Designing a minibinder against YtcD

The target was the putative HTH-type transcriptional regulator YtcD, from bacteria.

Target sequence: MRKQYTAITAATDAENALKLIEGRWKLLILFNLFGGQVKRFSELERHIPGISQKMLIQQLRQLEIDGLVKRIVHHQVPPKVEYCMTDWGQSLCPALDALLKWFELREELASKDISPMNHQS

Starting minibinder: EEDENISEEQMEALAKKSPQSRFMYRIYRRLKKAAKKGKEDDEYIQALIRAARRYLARALRKAQQ

Predicted complex (target, then binder):
Amino acid sequence: MRKQYTAITAATDAENALKLIEGRWKLLILFNLFGGQVKRFSELERHIPGISQKMLIQQLRQLEIDGLVKRIVHHQVPPKVEYCMTDWGQSLCPALDALLKWFELREELASKDISPMNHQS
Amino acid sequence: EEDENISEEQMEALAKKSPQSRFMYRIYRRLKKAAKKGKEDDEYIQALIRAARRYLARALRKAQQ
Repeated sequence: MRKQYTAITAATDAENALKLIEGRWKLLILFNLFGGQVKRFSELERHIPGISQKMLIQQLRQLEIDGLVKRIVHHQVPPKVEYCMTDWGQSLCPALDALLKWFELREELASKDISPMNHQS
Repeated sequence: EEDENISEEQMEALAKKSPQSRFMYRIYRRLKKAAKKGKEDDEYIQALIRAARRYLARALRKAQQ
């Protein structure tokens, strides 16, 4: 079952993939970590207006569980905790670009439907 | 802020030299377009734009070293 793609497994995989970045805060966190950036909790909090500390903790934990973000603990006094993208998480950047190209096509097609008779060569 | 200090001409030059900067520049441009279409004061979209600018400004500083 897991090695064969059927219509059901492809749809389930698409749903699961979309859920990974679903919600208001996950994209903001990911954008702040793209490109090999390493950030402390306080830096992320400062760059994401309106997020509560509780919400940032919850979102980072979920991104870590999902394999998009890794948490780096430096055992020192006081302890230092940082966050960065995993390699798989970083590969989301070109995937987002492709998704946005697809979304942008909708506007181009809608514009062409407005003037179907009056095109010039 | 200094960590977001980059012009669009500089972003475009970076995009020609690096696939990673090119991806982020295209995303930045799309976010700017979305903001102009009706949500210029949307704090969420502006935070995404600022994050993209920080990425590109960091890339610019590294290229100048």

All structures and binding outcomes here were predicted by computer, and none was measured.

Step 1. The starting design served as the first reference. The mutation I27L altered a helix 2 residue of the binder that rested against target F31 and L100. The result was a predicted loss. Leucine reached the same partners, so the contacts did not explain the difference, and isoleucine stayed.

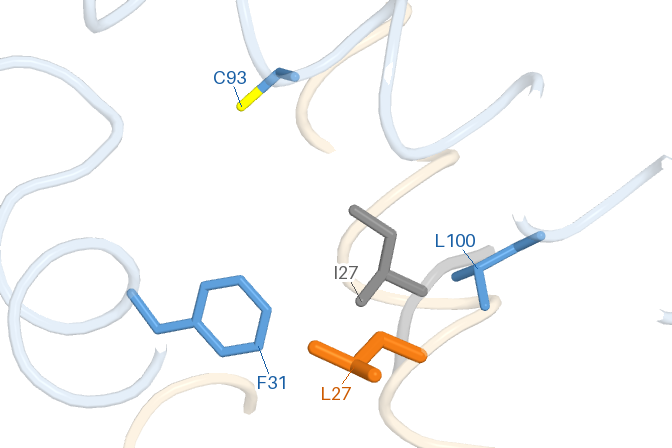
Binder mutation I27L near target F31, C93 and L100, with the old side chain gray, the new one orange and the target's residues blue. Only one of the repeated predictions is pictured each time, with dashes for its possible hydrogen bonds; the discussion ignores those that don't recur across predictions.

Step 2. A51Y replaced an alanine in binder helix 3 that lay against target F31 and N32. It was predicted to weaken binding greatly and was dropped. No reliable bound arrangement emerged. A space that suited a methyl group probably had no room for a tyrosine ring.

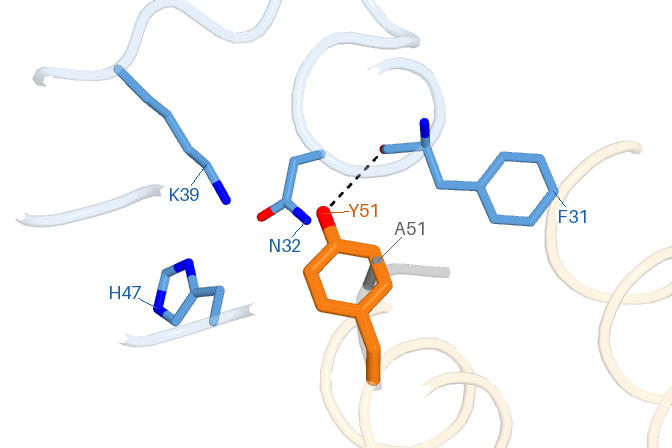
Binder mutation A51Y with target F31, N32, K39 and H47.

Step 3. D3I, F23S, R30H and R54Y were made together. Binder D3, in a loop, grazed target H47, and F23 lay on target P94 and D97. R30 formed salt bridges with target D97 and E104, while R54 hydrogen-bonded to target N32 and leaned on H47. The variant was a poorer predicted binder and was set aside. S23 kept only target D97, H30 traded the salt bridges for a hydrogen bond to target E104, and Y54 shifted to target Q37. Weaker charge pairing was one plausible cause among several.

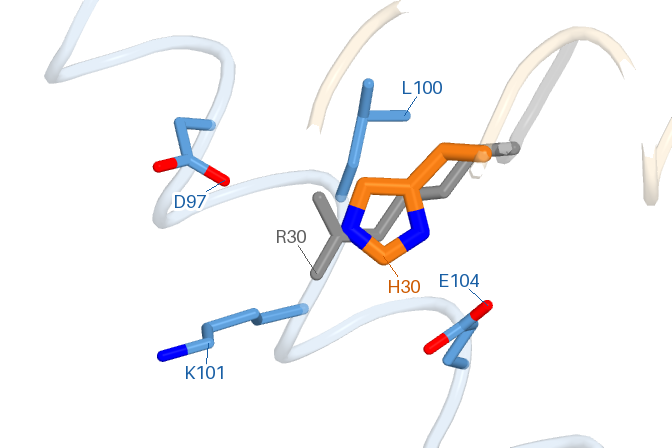
Binder mutation R30H with target D97, L100, K101 and E104.

Step 4. This step combined R30H, K37D, R54K and R58E. Binder R30 paired with target D97 and E104, K37 with target E107, and R54 with target N32. R58 hydrogen-bonded to the backbone of target G35. A large predicted loss followed, leaving the reference unchanged. The binder could not be placed with confidence. Removing positive charge and adding an aspartate opposite the target's acidic helix may have contributed.

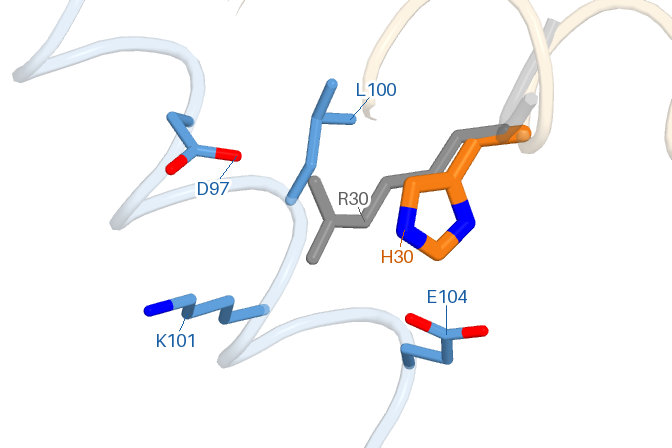
Binder mutation R30H with target D97, L100, K101 and E104, the variant laid onto the earlier design's pose.

Step 5. R58F changed the helix 3 arginine that bonded to the backbone of target G35 and touched target Q37. It was predicted to strengthen binding, and the variant became the reference. The ring settled against target G36 and Q37, while binder R26 and R30 gained packing with target K101 and E104, respectively. Glycines leave their backbone exposed, so a flat ring covering this loop was apparently worth more than the hydrogen bond.

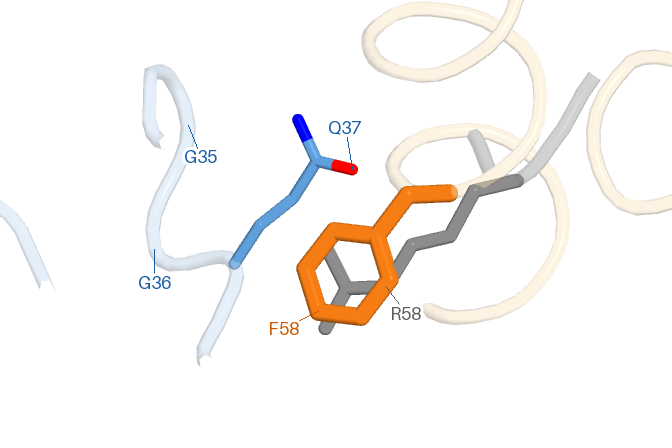
Binder mutation R58F with target G35, G36 and Q37.

Step 6. Next came R30L, L48E, R50K and F58M. Binder R30 held target D97 and E104, L48 sat on target L28 and F31, R50 brushed target P49, and F58 covered target G36 and Q37. This was a much poorer predicted binder and went no further. It had no dependable docked structure. Burying glutamate against hydrophobic residues was a likely cost, as was giving up the salt bridges.

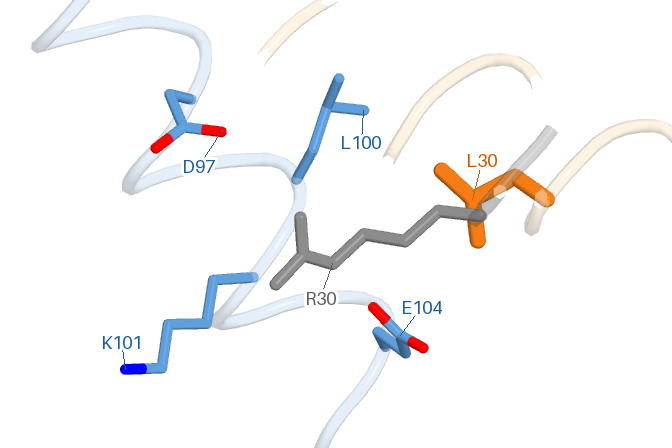
Binder mutation R30L with target D97, L100, K101 and E104.

Step 7. The mutations were D3A, R26Q, E43K and F58L. Binder D3 skimmed target H47, and R26 formed a salt bridge with target D97, though close to the like charge of K101. E43 touched target P49, and F58 lay on the target's glycine loop. The set brought a large predicted loss and was discarded. A3 and K43 made no lasting contact, Q26 touched target D97 without a salt bridge, and L58 reached only target Q37. These losses may have added up.

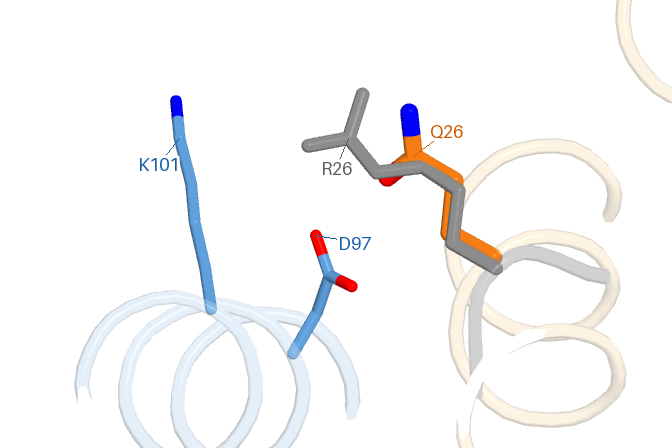
Binder mutation R26Q with target D97 and K101.

Step 8. R54K alone replaced the binder arginine that hydrogen-bonded to target N32 and rested on H47. Binding was predicted to weaken sharply, so arginine stayed. Lysine only grazed target Q37 and H47, and binder F58 slipped off target G36. Since the charge was unchanged, the position probably depended on arginine's reach and its flat, hydrogen-bonding guanidinium group.

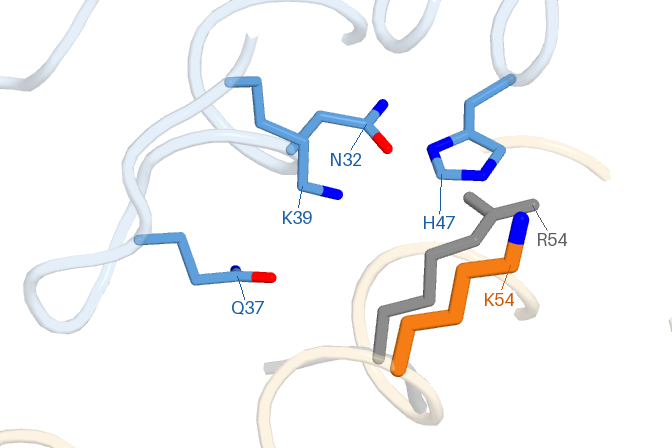
Binder mutation R54K with target N32, Q37, K39 and H47.

Step 9. This variant carried D3N, M24E, R30M and K33Q. Binder D3 and K33 lightly touched target H47 and E104, respectively, M24 lay on target F34, and R30 bridged target D97 and E104. The outcome was a predicted loss, and the reference stood. M30 packed against target L100, F103 and E104 but could not form salt bridges. E24 hardly reached target F34, which binder F23 now touched in place of Y55. The rearranged packing apparently did not repay what was lost.

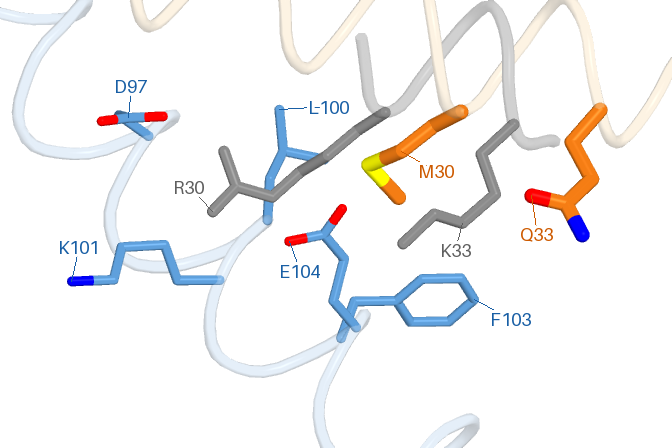
Binder mutations R30M and K33Q with target D97, L100, K101, F103 and E104.

Step 10. R30Y, Y44F, L48A and R54V were tested as a group. Binder R30 paired with target D97 and E104, and Y44 hydrogen-bonded to the backbone of target R24. L48 lay on target L28 and F31, and R54 bonded to target N32. The group was predicted to weaken binding substantially and was not kept. Y30 moved onto target L100 and F103, F44 kept its packing without the hydrogen bond, A48 lost target L28, and V54 lost target N32. A new salt bridge from binder R22 to target D97 seemingly could not compensate.

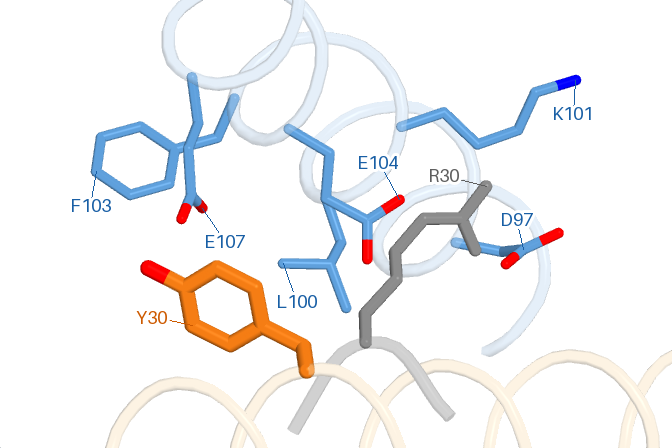
Binder mutation R30Y with target D97, L100, K101, F103, E104 and E107.

Step 11. The step introduced M24F, I45L, A52V and A59Q. Binder M24 touched target F34, while the other positions, all in helix 3, had no stable target contact. The variant was a better predicted binder and became the reference. F24 nestled against target F31, F34 and C93, V52 reached target F31, and Q59 hydrogen-bonded to the backbone of target G35. L45 still made no steady contact. Fuller coverage of the aromatic patch and the new bond plausibly helped, though no mutation was isolated.

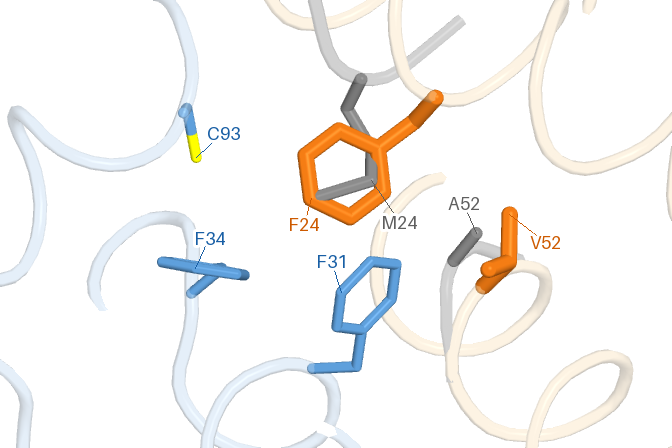
Binder mutations M24F and A52V with target F31, F34 and C93.

Step 12. F23L, I27D, R30K and Y44W followed. Binder F23 now lay along target C93, L96, D97 and L100, and I27 touched target F31 and L100. R30 paired with target E104, and Y44 contacted target R24 and L28. The predicted loss was large, and the mutations were abandoned. No trustworthy complex was obtained. Aspartate on a hydrophobic patch was a likely culprit, although the bulkier tryptophan might also have interfered.

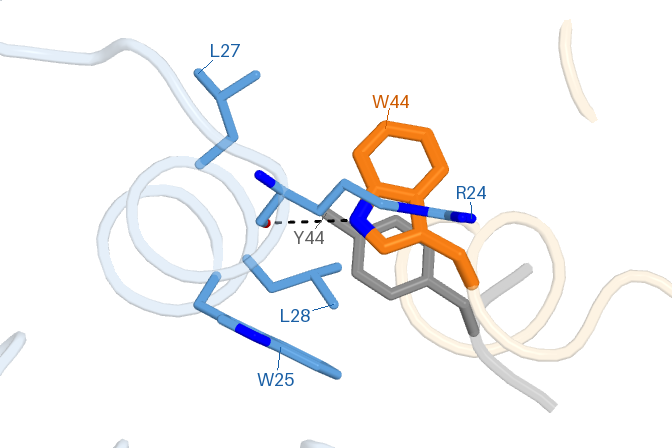
Binder mutation Y44W with target R24, W25, L27 and L28.

Step 13. A47H, R50L, A51F and F58L all fell in helix 3. Binder A47 sat against target L28 and P49, A51 against target F31, and F58 along target G35 to Q37. R50 had no steady partner. The result was a far poorer predicted binder, so the reference remained. Its placement on the target was uncertain. As in step 2, rings replacing closely packed alanines probably crowded the interface.

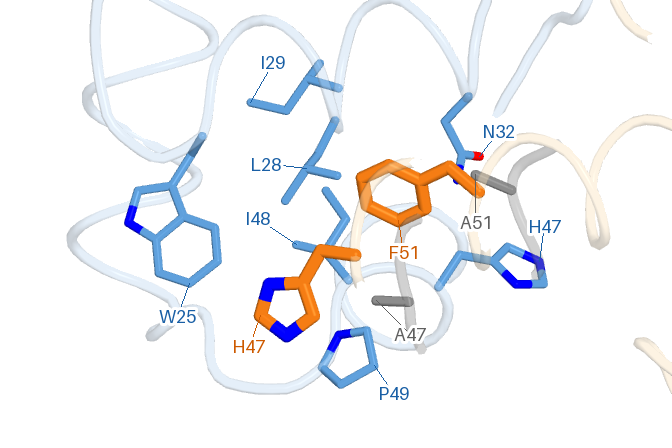
Binder mutations A51F and A47H with target W25, L28, I29, N32, H47, I48 and P49.

Step 14. This step made K17L, I27L, K32E and K37A. Binder I27 rested on target F31 and L100, while the lysines, in helices 1 and 2, had no steady target contact in the reference. Together the mutations gave a predicted gain, and all were carried forward. L27 kept only target F31, binder V52 lost that same partner, and the other new residues stayed clear of the target. The contacts offered no explanation. Because I27L alone had been a predicted loss in step 1, the lysine replacements or the changed background may have been responsible.

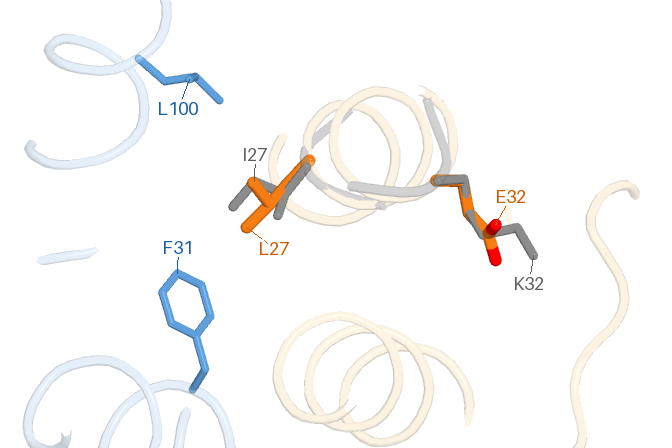
Binder mutations I27L and K32E with target F31 and L100.

Step 15. L27K, A51I, R54Y and F58V were applied together. Binder L27 touched target F31, A51 touched target F31 and N32, R54 bonded to target N32, and F58 covered target G36 and Q37. They were predicted to weaken binding severely and were rejected. The binding geometry was left unresolved. A charge beside target F31, crowding at binder position 51 and removal of the arginine were all possible causes.

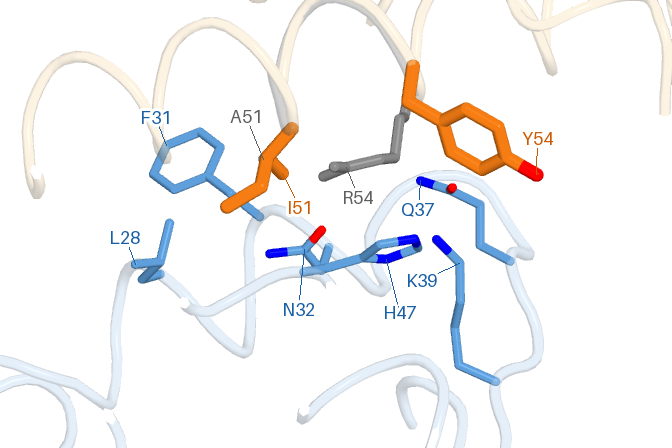
Binder mutations R54Y and A51I with target L28, F31, N32, Q37, K39 and H47, the variant laid onto the earlier design's pose.

Step 16. The set comprised F24A, L27V, E43Q and K62Y. Binder F24 lay against target F31, F34 and C93, and L27 against target F31. E43 touched target P49, and K62 grazed target G35. A large predicted loss left the reference in place. V27 reached target F31 and L100, but A24, Q43 and Y62 had no stable contact, and binder Q59 lost its backbone hydrogen bond. Removing the ring from the aromatic patch was probably a major cost.

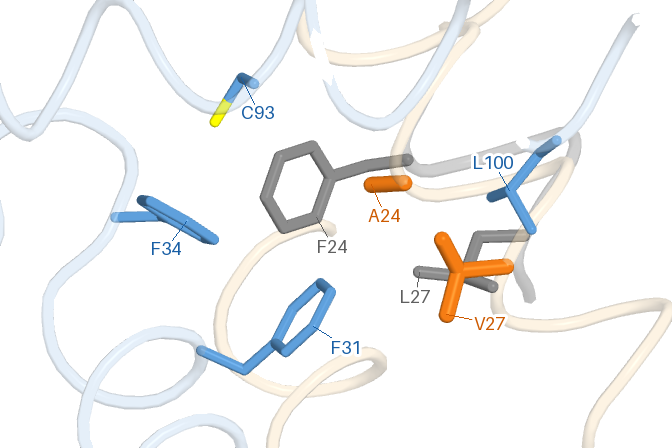
Binder mutations L27V and F24A with target F31, F34, C93 and L100.

Step 17. Here the mutations were F23R, Y44F, R50E and A51S. Binder F23 rested on target L96 and D97, and Y44 bonded to the backbone of target R24. R50 brushed target P49, and A51 touched target F31 and N32. The variant was a much poorer predicted binder and was not adopted. R23 gained a salt bridge to target D97 but lost L96, and S51 hydrogen-bonded to target N32 but lost F31. F44 lacked the backbone bond, and binder F24 left target F34. The new polar contacts apparently did not make up for these losses.

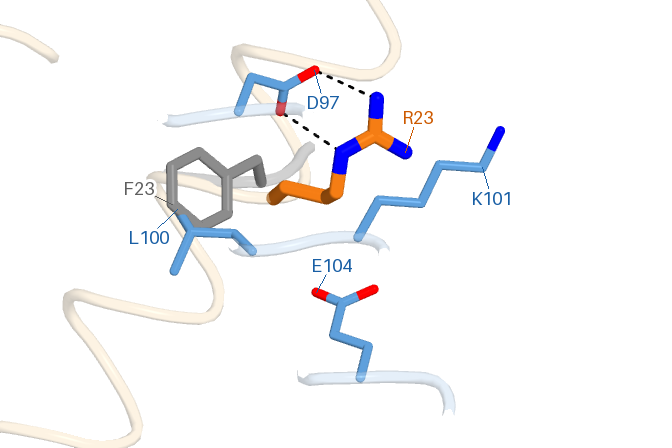
Binder mutation F23R with target D97, L100, K101 and E104, the old binder laid onto the new pose.

The best design was the reference from step 14, a large predicted gain over the start with a confidently modelled interface. It carried K17L, M24F, I27L, K32E, K37A, I45L, A52V, R58F and A59Q.

Final minibinder: EEDENISEEQMEALAKLSPQSRFFYRLYRRLEKAAKAGKEDDEYLQALIRAVRRYLAFQLRKAQQ

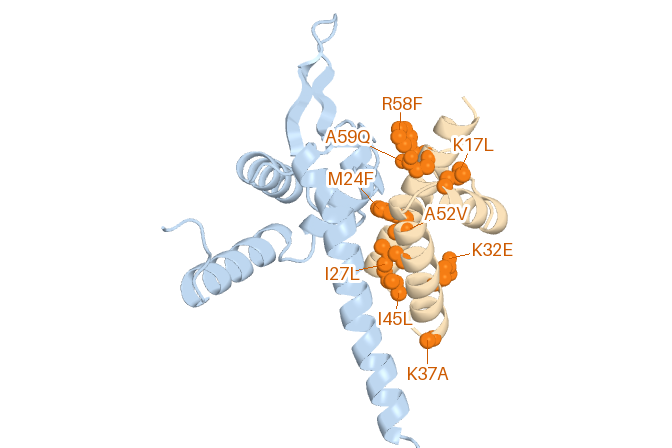
The whole final complex, with the target pale blue, the binder pale orange and the side chains that differ from the start as orange spheres.

Overall, the predictions favored a hydrophobic center over target L28, F31, F34, C93 and L96. The binder supplied it with phenylalanines at 23 and 24, aliphatic side chains at 27 and 48, and tyrosine at 55. Small alanines at binder positions 47 and 51 appeared to let helix 3 sit close.

Around that center, the predictions favored binder R30 facing target E104 and E107, Y44 bonding to the backbone of target R24, and R54 bonding to target N32. The target's loop from G35 to Q37 suited a flat ring at binder position 58, with Q59 bonding to its backbone.

The predictions disfavored charges in the hydrophobic center, bulk at binder positions 47 and 51, and loss of R30 or R54. Only the preferences at binder positions 51, 54 and 58 had direct support from single mutations. The choice between isoleucine and leucine at 27 remained unsettled, and the rest was inferred from contacts and grouped mutations.